Side-chain substitutions in a minibinder against an ABM domain-containing protein

The starting design was a mostly helical minibinder of 65 residues, which sat against its target, an ABM domain-containing protein, using its third helix and its N-terminal end. Every structure and binding effect described here was computed, and none was measured.

Target sequence: MERVRVIRLLRVREGREADFVASYQGVLDRAVRFPGHLGEQLCRSVDDPTRWLLTSEWESLESVRKWRTDPDHTALVEPMNACLHDDRWTAVFKVRDMAAR

Starting design: MPWIIDSEAKKLTKEEAEKSLKENEEELKELKKLDKEDPHAYRDDYEMAKIILAEAKKELLKKIQ

A model of the two together, with the target as the first chain:
Amino acid sequence: MERVRVIRLLRVREGREADFVASYQGVLDRAVRFPGHLGEQLCRSVDDPTRWLLTSEWESLESVRKWRTDPDHTALVEPMNACLHDDRWTAVFKVRDMAAR
Amino acid sequence: MPWIIDSEAKKLTKEEAEKSLKENEEELKELKKLDKEDPHAYRDDYEMAKIILAEAKKELLKKIQ
Repeated sequence: MERVRVIRLLRVREGREADFVASYQGVLDRAVRFPGHLGEQLCRSVDDPTRWLLTSEWESLESVRKWRTDPDHTALVEPMNACLHDDRWTAVFKVRDMAAR
Repeated sequence: MPWIIDSEAKKLTKEEAEKSLKENEEELKELKKLDKEDPHAYRDDYEMAKIILAEAKKELLKKIQ
């Protein structure tokens, strides 16, 4: 199936940055072991330190669906999500492999 | 809450696909309502469901046609 990239643009509540990073580590440890997960990065905006980017690559949209509907998912992500504003955005892109030099 | 996806849709009968499409649409309507009421709790689930269920709908409609 076609690989996909999940994009999450997040805003972390002031004073919760250390808690956010610590709770994300727990989510990451589970995500990297989940079938179809191909890697991810957590990034922080250069010009707005309250903005963060979480991006991951998956073997297929089916893999993402299984991750998002896993019975343990909500409890796993809740501590991380508690550190976030509701000003956040999610998108999924099909990966297009392009040769670049 | 299970979301029927394209690989599962390929194995369904027409009647099963019709039921699944209805169930997916009902779930999406409920998540839209929950997101409006409490975006902090439900925004991520609603946004992801919109994406995943839209793709599933394409495959379910193929089974129905």

Along the binder's third helix, H40 lay against target N81 and A82, D44 formed salt bridges with target R8 and R88, and D45 paired with target R68. Further along, M48, I51, I52 and E55 covered a largely nonpolar patch that included target L61, V64, A91 and V92. Near the N-terminus, binder W3, I5, S7 and E8 met the target's helical residues E62, R65 and T69. Each step made one substitution in the working design, meaning the best design up to that point.

The first step, H40W, scored below the starting design. Besides touching target N81 and A82, the histidine had made a backbone hydrogen bond with target R88. With tryptophan, the binder could not be placed confidently. The larger ring may have been hard to accommodate, although there was no dependable structure to confirm this.

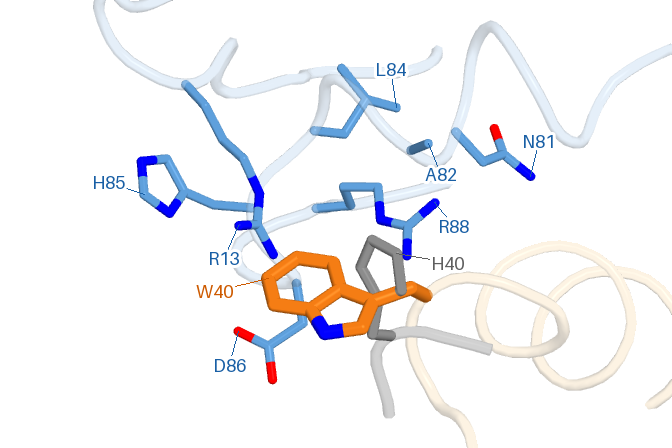
H40W, with the old side chain in gray, the new one in orange, and target residues including N81, A82 and R88 in blue. Here and below, any dashes link polar atoms that lie close in one sampled model; some don't hold up in repeat predictions, and the text doesn't count them.

E8W, in the first helix, weakened the modelled interaction. The glutamate had formed a salt bridge with target R65, and the variant had no reliable pose. Tryptophan carries no charge to pair with an arginine, which was a plausible reason for the loss.

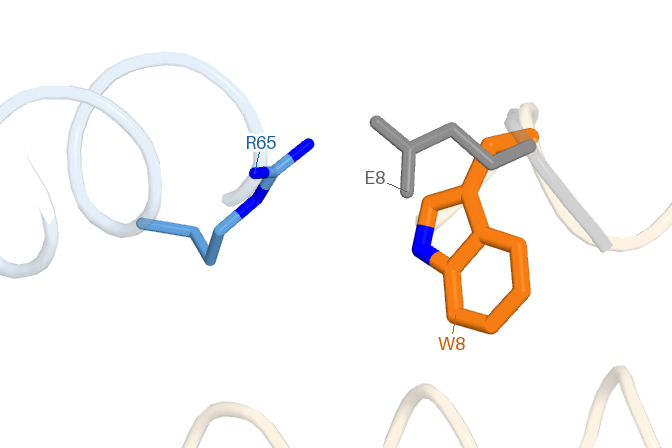
E8W beside target R65, with the variant laid onto the earlier design's pose.

E47T, in the third helix, brought a predicted loss. The glutamate had only grazed target T90, yet with threonine the binder's placement became uncertain. So faint a contact explained little. Threonine is short and branches at its beta carbon, so reduced reach or a poorer fit to the helix may have mattered.

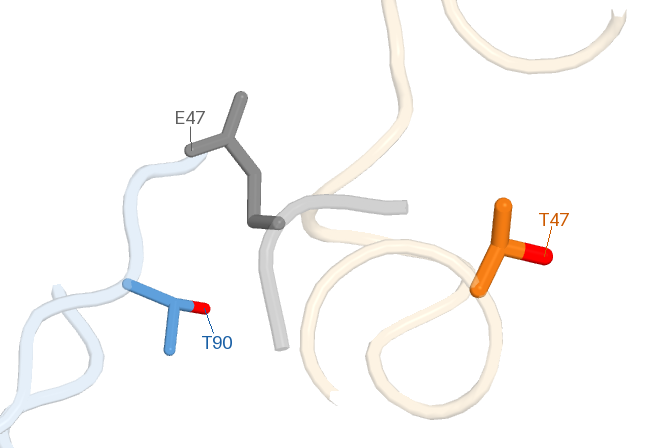
E47T near target T90, with the variant superimposed on the earlier pose.

With D44A, the design again scored below the start. The aspartate had bridged target R8 and R88, whereas alanine offers only a methyl group, and no trustworthy complex emerged. This suggested that the two arginines needed a negative partner.

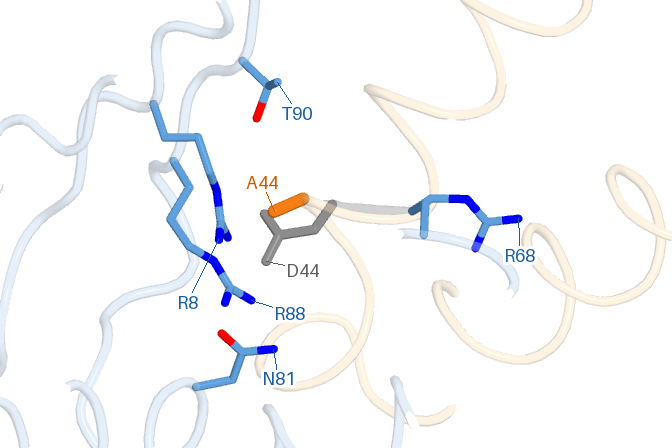
D44A among target R8, R68, N81, R88 and T90.

The modelled interaction got weaker with I5W, in the N-terminal loop. Isoleucine had rested against target E62 and R65, whose side chains offer nonpolar stems beneath their charged tips. The tryptophan variant lacked a well-defined pose, perhaps because a broad, rigid ring suited that surface less than a compact aliphatic group. The starting design remained the working design.

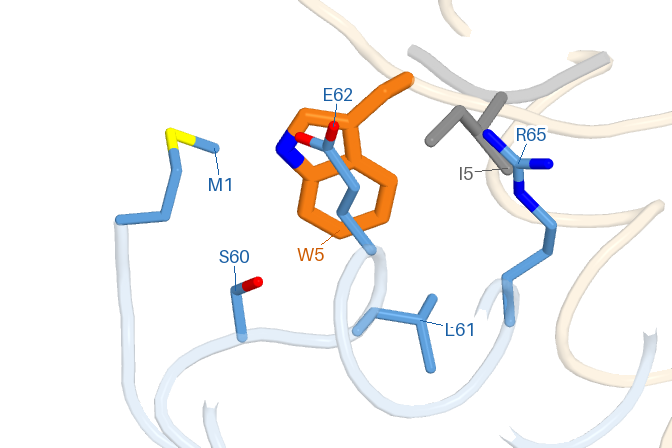
I5W near target L61, E62 and R65, with the variant laid onto the earlier pose.

H40R gave a predicted gain and was carried forward. Where histidine had touched target N81 and A82 and made a backbone hydrogen bond with R88, arginine retained just the contact with A82. The contacts therefore did not explain the improvement. One possibility was that a flexible, polar side chain fitted this edge of the site more easily than the ring of either histidine or tryptophan.

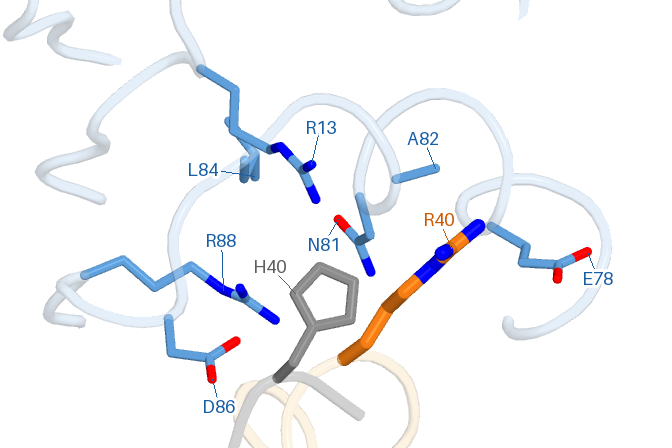
H40R with surrounding target residues, including R13, N81, A82 and R88.

Added to that design, E47Q strengthened the modelled interaction and was kept. In place of glutamate's glancing contact, glutamine lay against target T90, hydrogen-bonded to it, and also bonded to the backbone of target R88 and T90. Binder R43 gained a contact with target D86 as well. An amide can donate hydrogen bonds as well as accept them, which a carboxylate cannot do, and glutamine reaches further than threonine. That combination probably suited the target's exposed backbone.

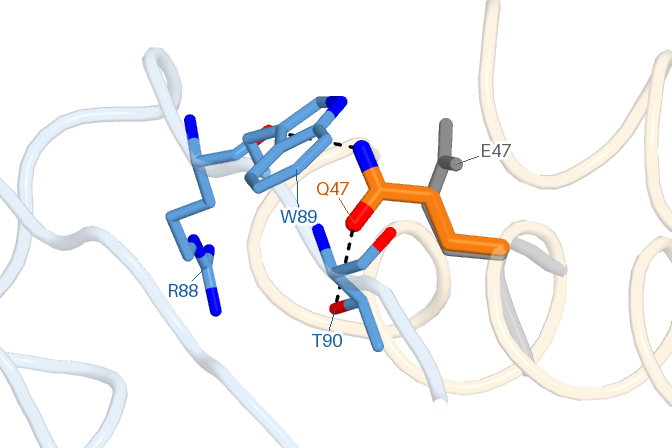
E47Q alongside target R88, W89 and T90.

D44Q scored far below the working design, which now carried H40R and E47Q. In that design the aspartate had salt bridges with target R8 and R88, leaned against R88, and made a backbone hydrogen bond with target R68. The glutamine variant could not be positioned with confidence. Taken with the alanine result, this implied that a neutral side chain, even a polar one, was a poor stand-in for the charge.

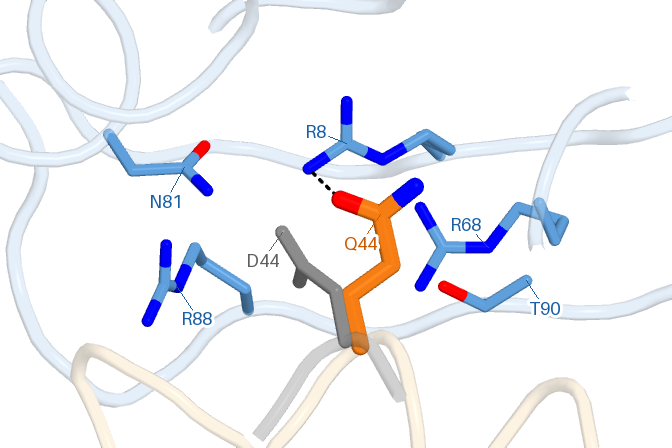
D44Q with nearby target residues, including R8, R68 and R88.

A large predicted loss followed M48L, in the third helix. Methionine had nestled against target V64, R68 and V92, while leucine kept the first two and no longer reached V92. Elsewhere, binder P2 lost its backbone hydrogen bond to target R65, and binder I5 and R43 lost packing against target L61 and D86 respectively, although binder E55 gained a contact with L61. Both residues are hydrophobic, so methionine's longer, unbranched shape was the likely advantage.

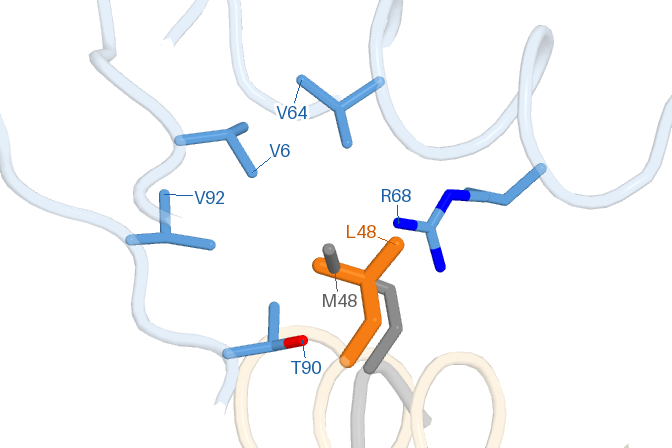
M48L amid target V6, V64, R68, T90 and V92.

E8K made the modelled interaction weaker. The glutamate had paired with target R65 while sitting near the like charge of target E62, and lysine found no lasting partner at all. Binder P2 and W3 lost their backbone hydrogen bonds to R65, and binder R43 its packing against target D86. New contacts from binder S7 to target E62 and from binder E55 to target L61 did not compensate. As with E8W, giving up the salt bridge appeared costly.

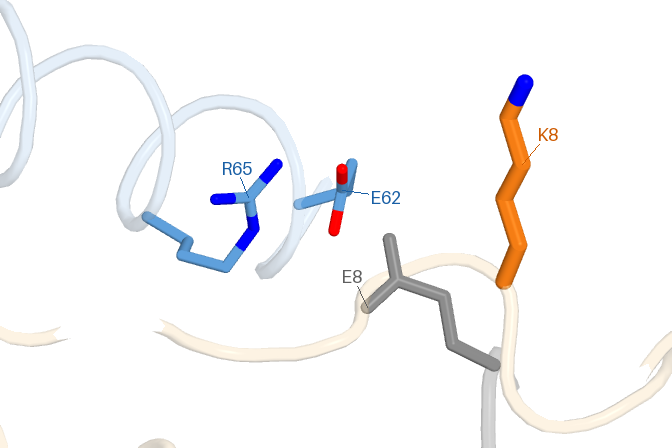
E8K next to target E62 and R65.

D44E produced a large predicted loss. Glutamate preserved the salt bridges with target R8 and R88 and added contact with T90, but the backbone hydrogen bond with target R68 disappeared. Binder W3 also came away from R68, and binder R43 lost its hydrogen bond and packing with target D86, while binder S7 and E55 gained contacts. The extra methylene may have shifted the binder as the charges paired. Position 44 thus seemed to require aspartate's length as well as its charge.

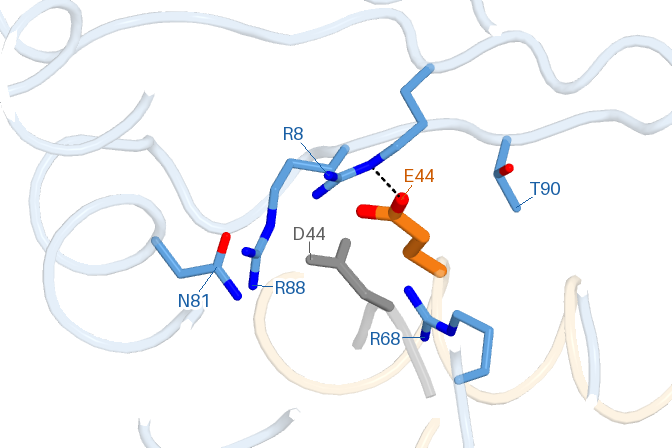
D44E among target residues including R8, R68, R88 and T90.

R40K scored below the working design. Both arginine and lysine sat near the like charge of target R13, so the local contacts did not distinguish them. Further off, binder I5 and R43 lost packing against target L61 and D86, while binder E55 picked up L61. Positive charge and flexibility alone were apparently not enough to reproduce arginine's benefit.

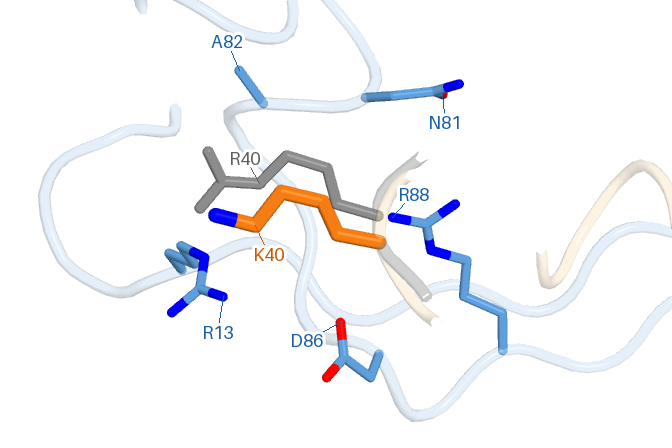
R40K with target R13, N81, A82, D86 and R88.

The modelled interaction became much weaker with Q47V. Glutamine had hydrogen-bonded to target T90 and to the backbone of R88 and T90, and with valine no reliable binding arrangement was found. Valine's side chain cannot make such bonds, and like threonine it is short and beta-branched. The variants at this position together pointed to a need for reach and a hydrogen-bond donor.

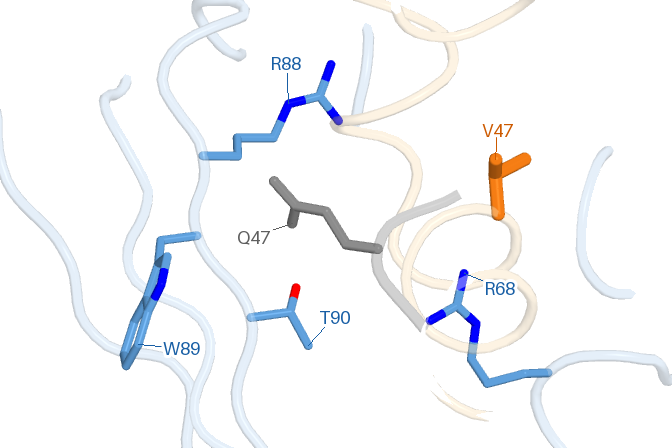
Q47V near target R68, R88, W89 and T90, with the variant overlaid on the earlier pose.

I4L, in the N-terminal loop, scored above the working design and was retained. Isoleucine and leucine each made only marginal contact with target R65. Binder E55 took up contact with target L61 as binder I5 released it, and binder E8 was no longer close to the like charge of target E62. The altered branching may have let the loop settle differently, but the residue's own contacts offered no explanation.

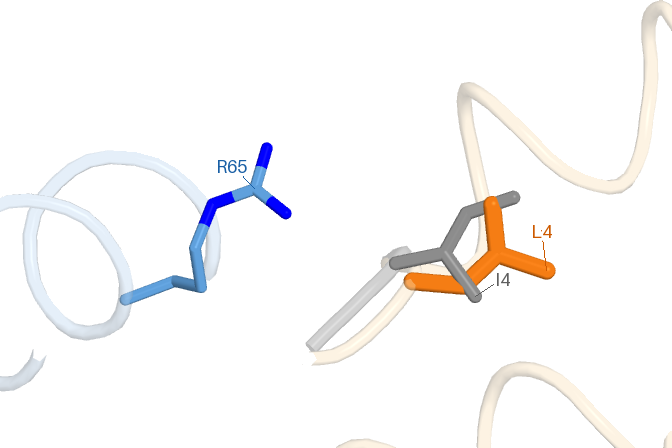
I4L beside target R65.

I5V brought a predicted gain and joined H40R, E47Q and I4L in the working design. Valine touched target E62 and R65, just as isoleucine had. Meanwhile binder E8 came near E62 again, and binder P39 and R40 lost the backbone hydrogen bonds to target R88 that they had in the preceding design. None of this accounted for the gain, although a preference for a small side chain would also fit the loss with tryptophan.

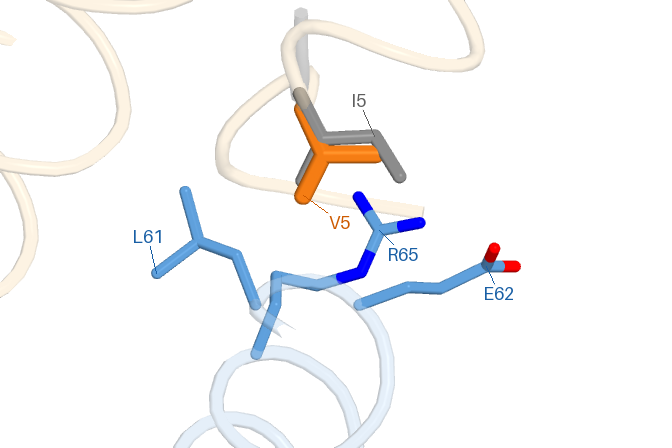
I5V with target L61, E62 and R65.

P39R, in the third helix, scored far below the working design and was not kept. Arginine lay against target D86 as proline had, without forming a salt bridge. Binder R40 recovered its backbone hydrogen bond to target R88, but binder R43 lost both its packing against D86 and its bond to that residue's backbone. The new arginine may have displaced R43, or proline's rigidity may have helped to shape this end of the helix.

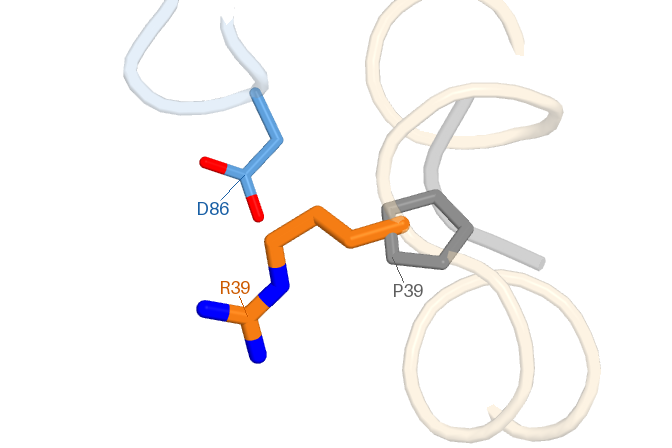
P39R next to target D86.

The best design overall carried I4L, I5V, H40R and E47Q. It scored far above the start, and its interface was predicted with confidence.

Final design: MPWLVDSEAKKLTKEEAEKSLKENEEELKELKKLDKEDPRAYRDDYQMAKIILAEAKKELLKKIQ

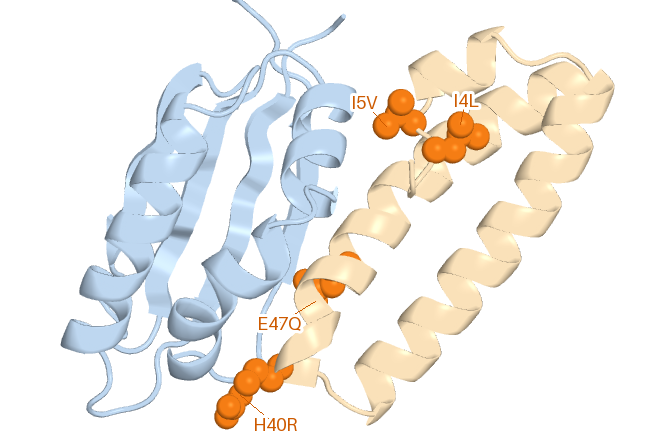
The whole final complex, with the target in pale blue, the binder in pale orange, and the side chains that differ from the start as orange spheres.

Against this target, the predictions favored a binder that met the site's arginines with acidic side chains. Aspartate at 44 paired with target R8 and R88, and glutamate at 8 with target R65. They also favored glutamine at 47, to bond with the target backbone at R88 and T90, and methionine at 48, which in the final complex reached target V6, V64, R68 and V92. Binder W3, I51 and I52 supplied further packing, D45 paired with target R68, and R43 held target D86, though none of these was varied.

Around that core, the predictions preferred leucine at 4, a compact valine at 5, proline at 39 and arginine at 40, for reasons the contacts left less clear. They disfavored tryptophan at 5, 8 or 40, lysine at 8 or 40, arginine at 39, neutral residues at 44, and short, beta-branched residues at 47. They also argued strongly against the seemingly conservative D44E and M48L, suggesting that at the center of this interface a side chain needed a matching length and shape as well as suitable chemistry.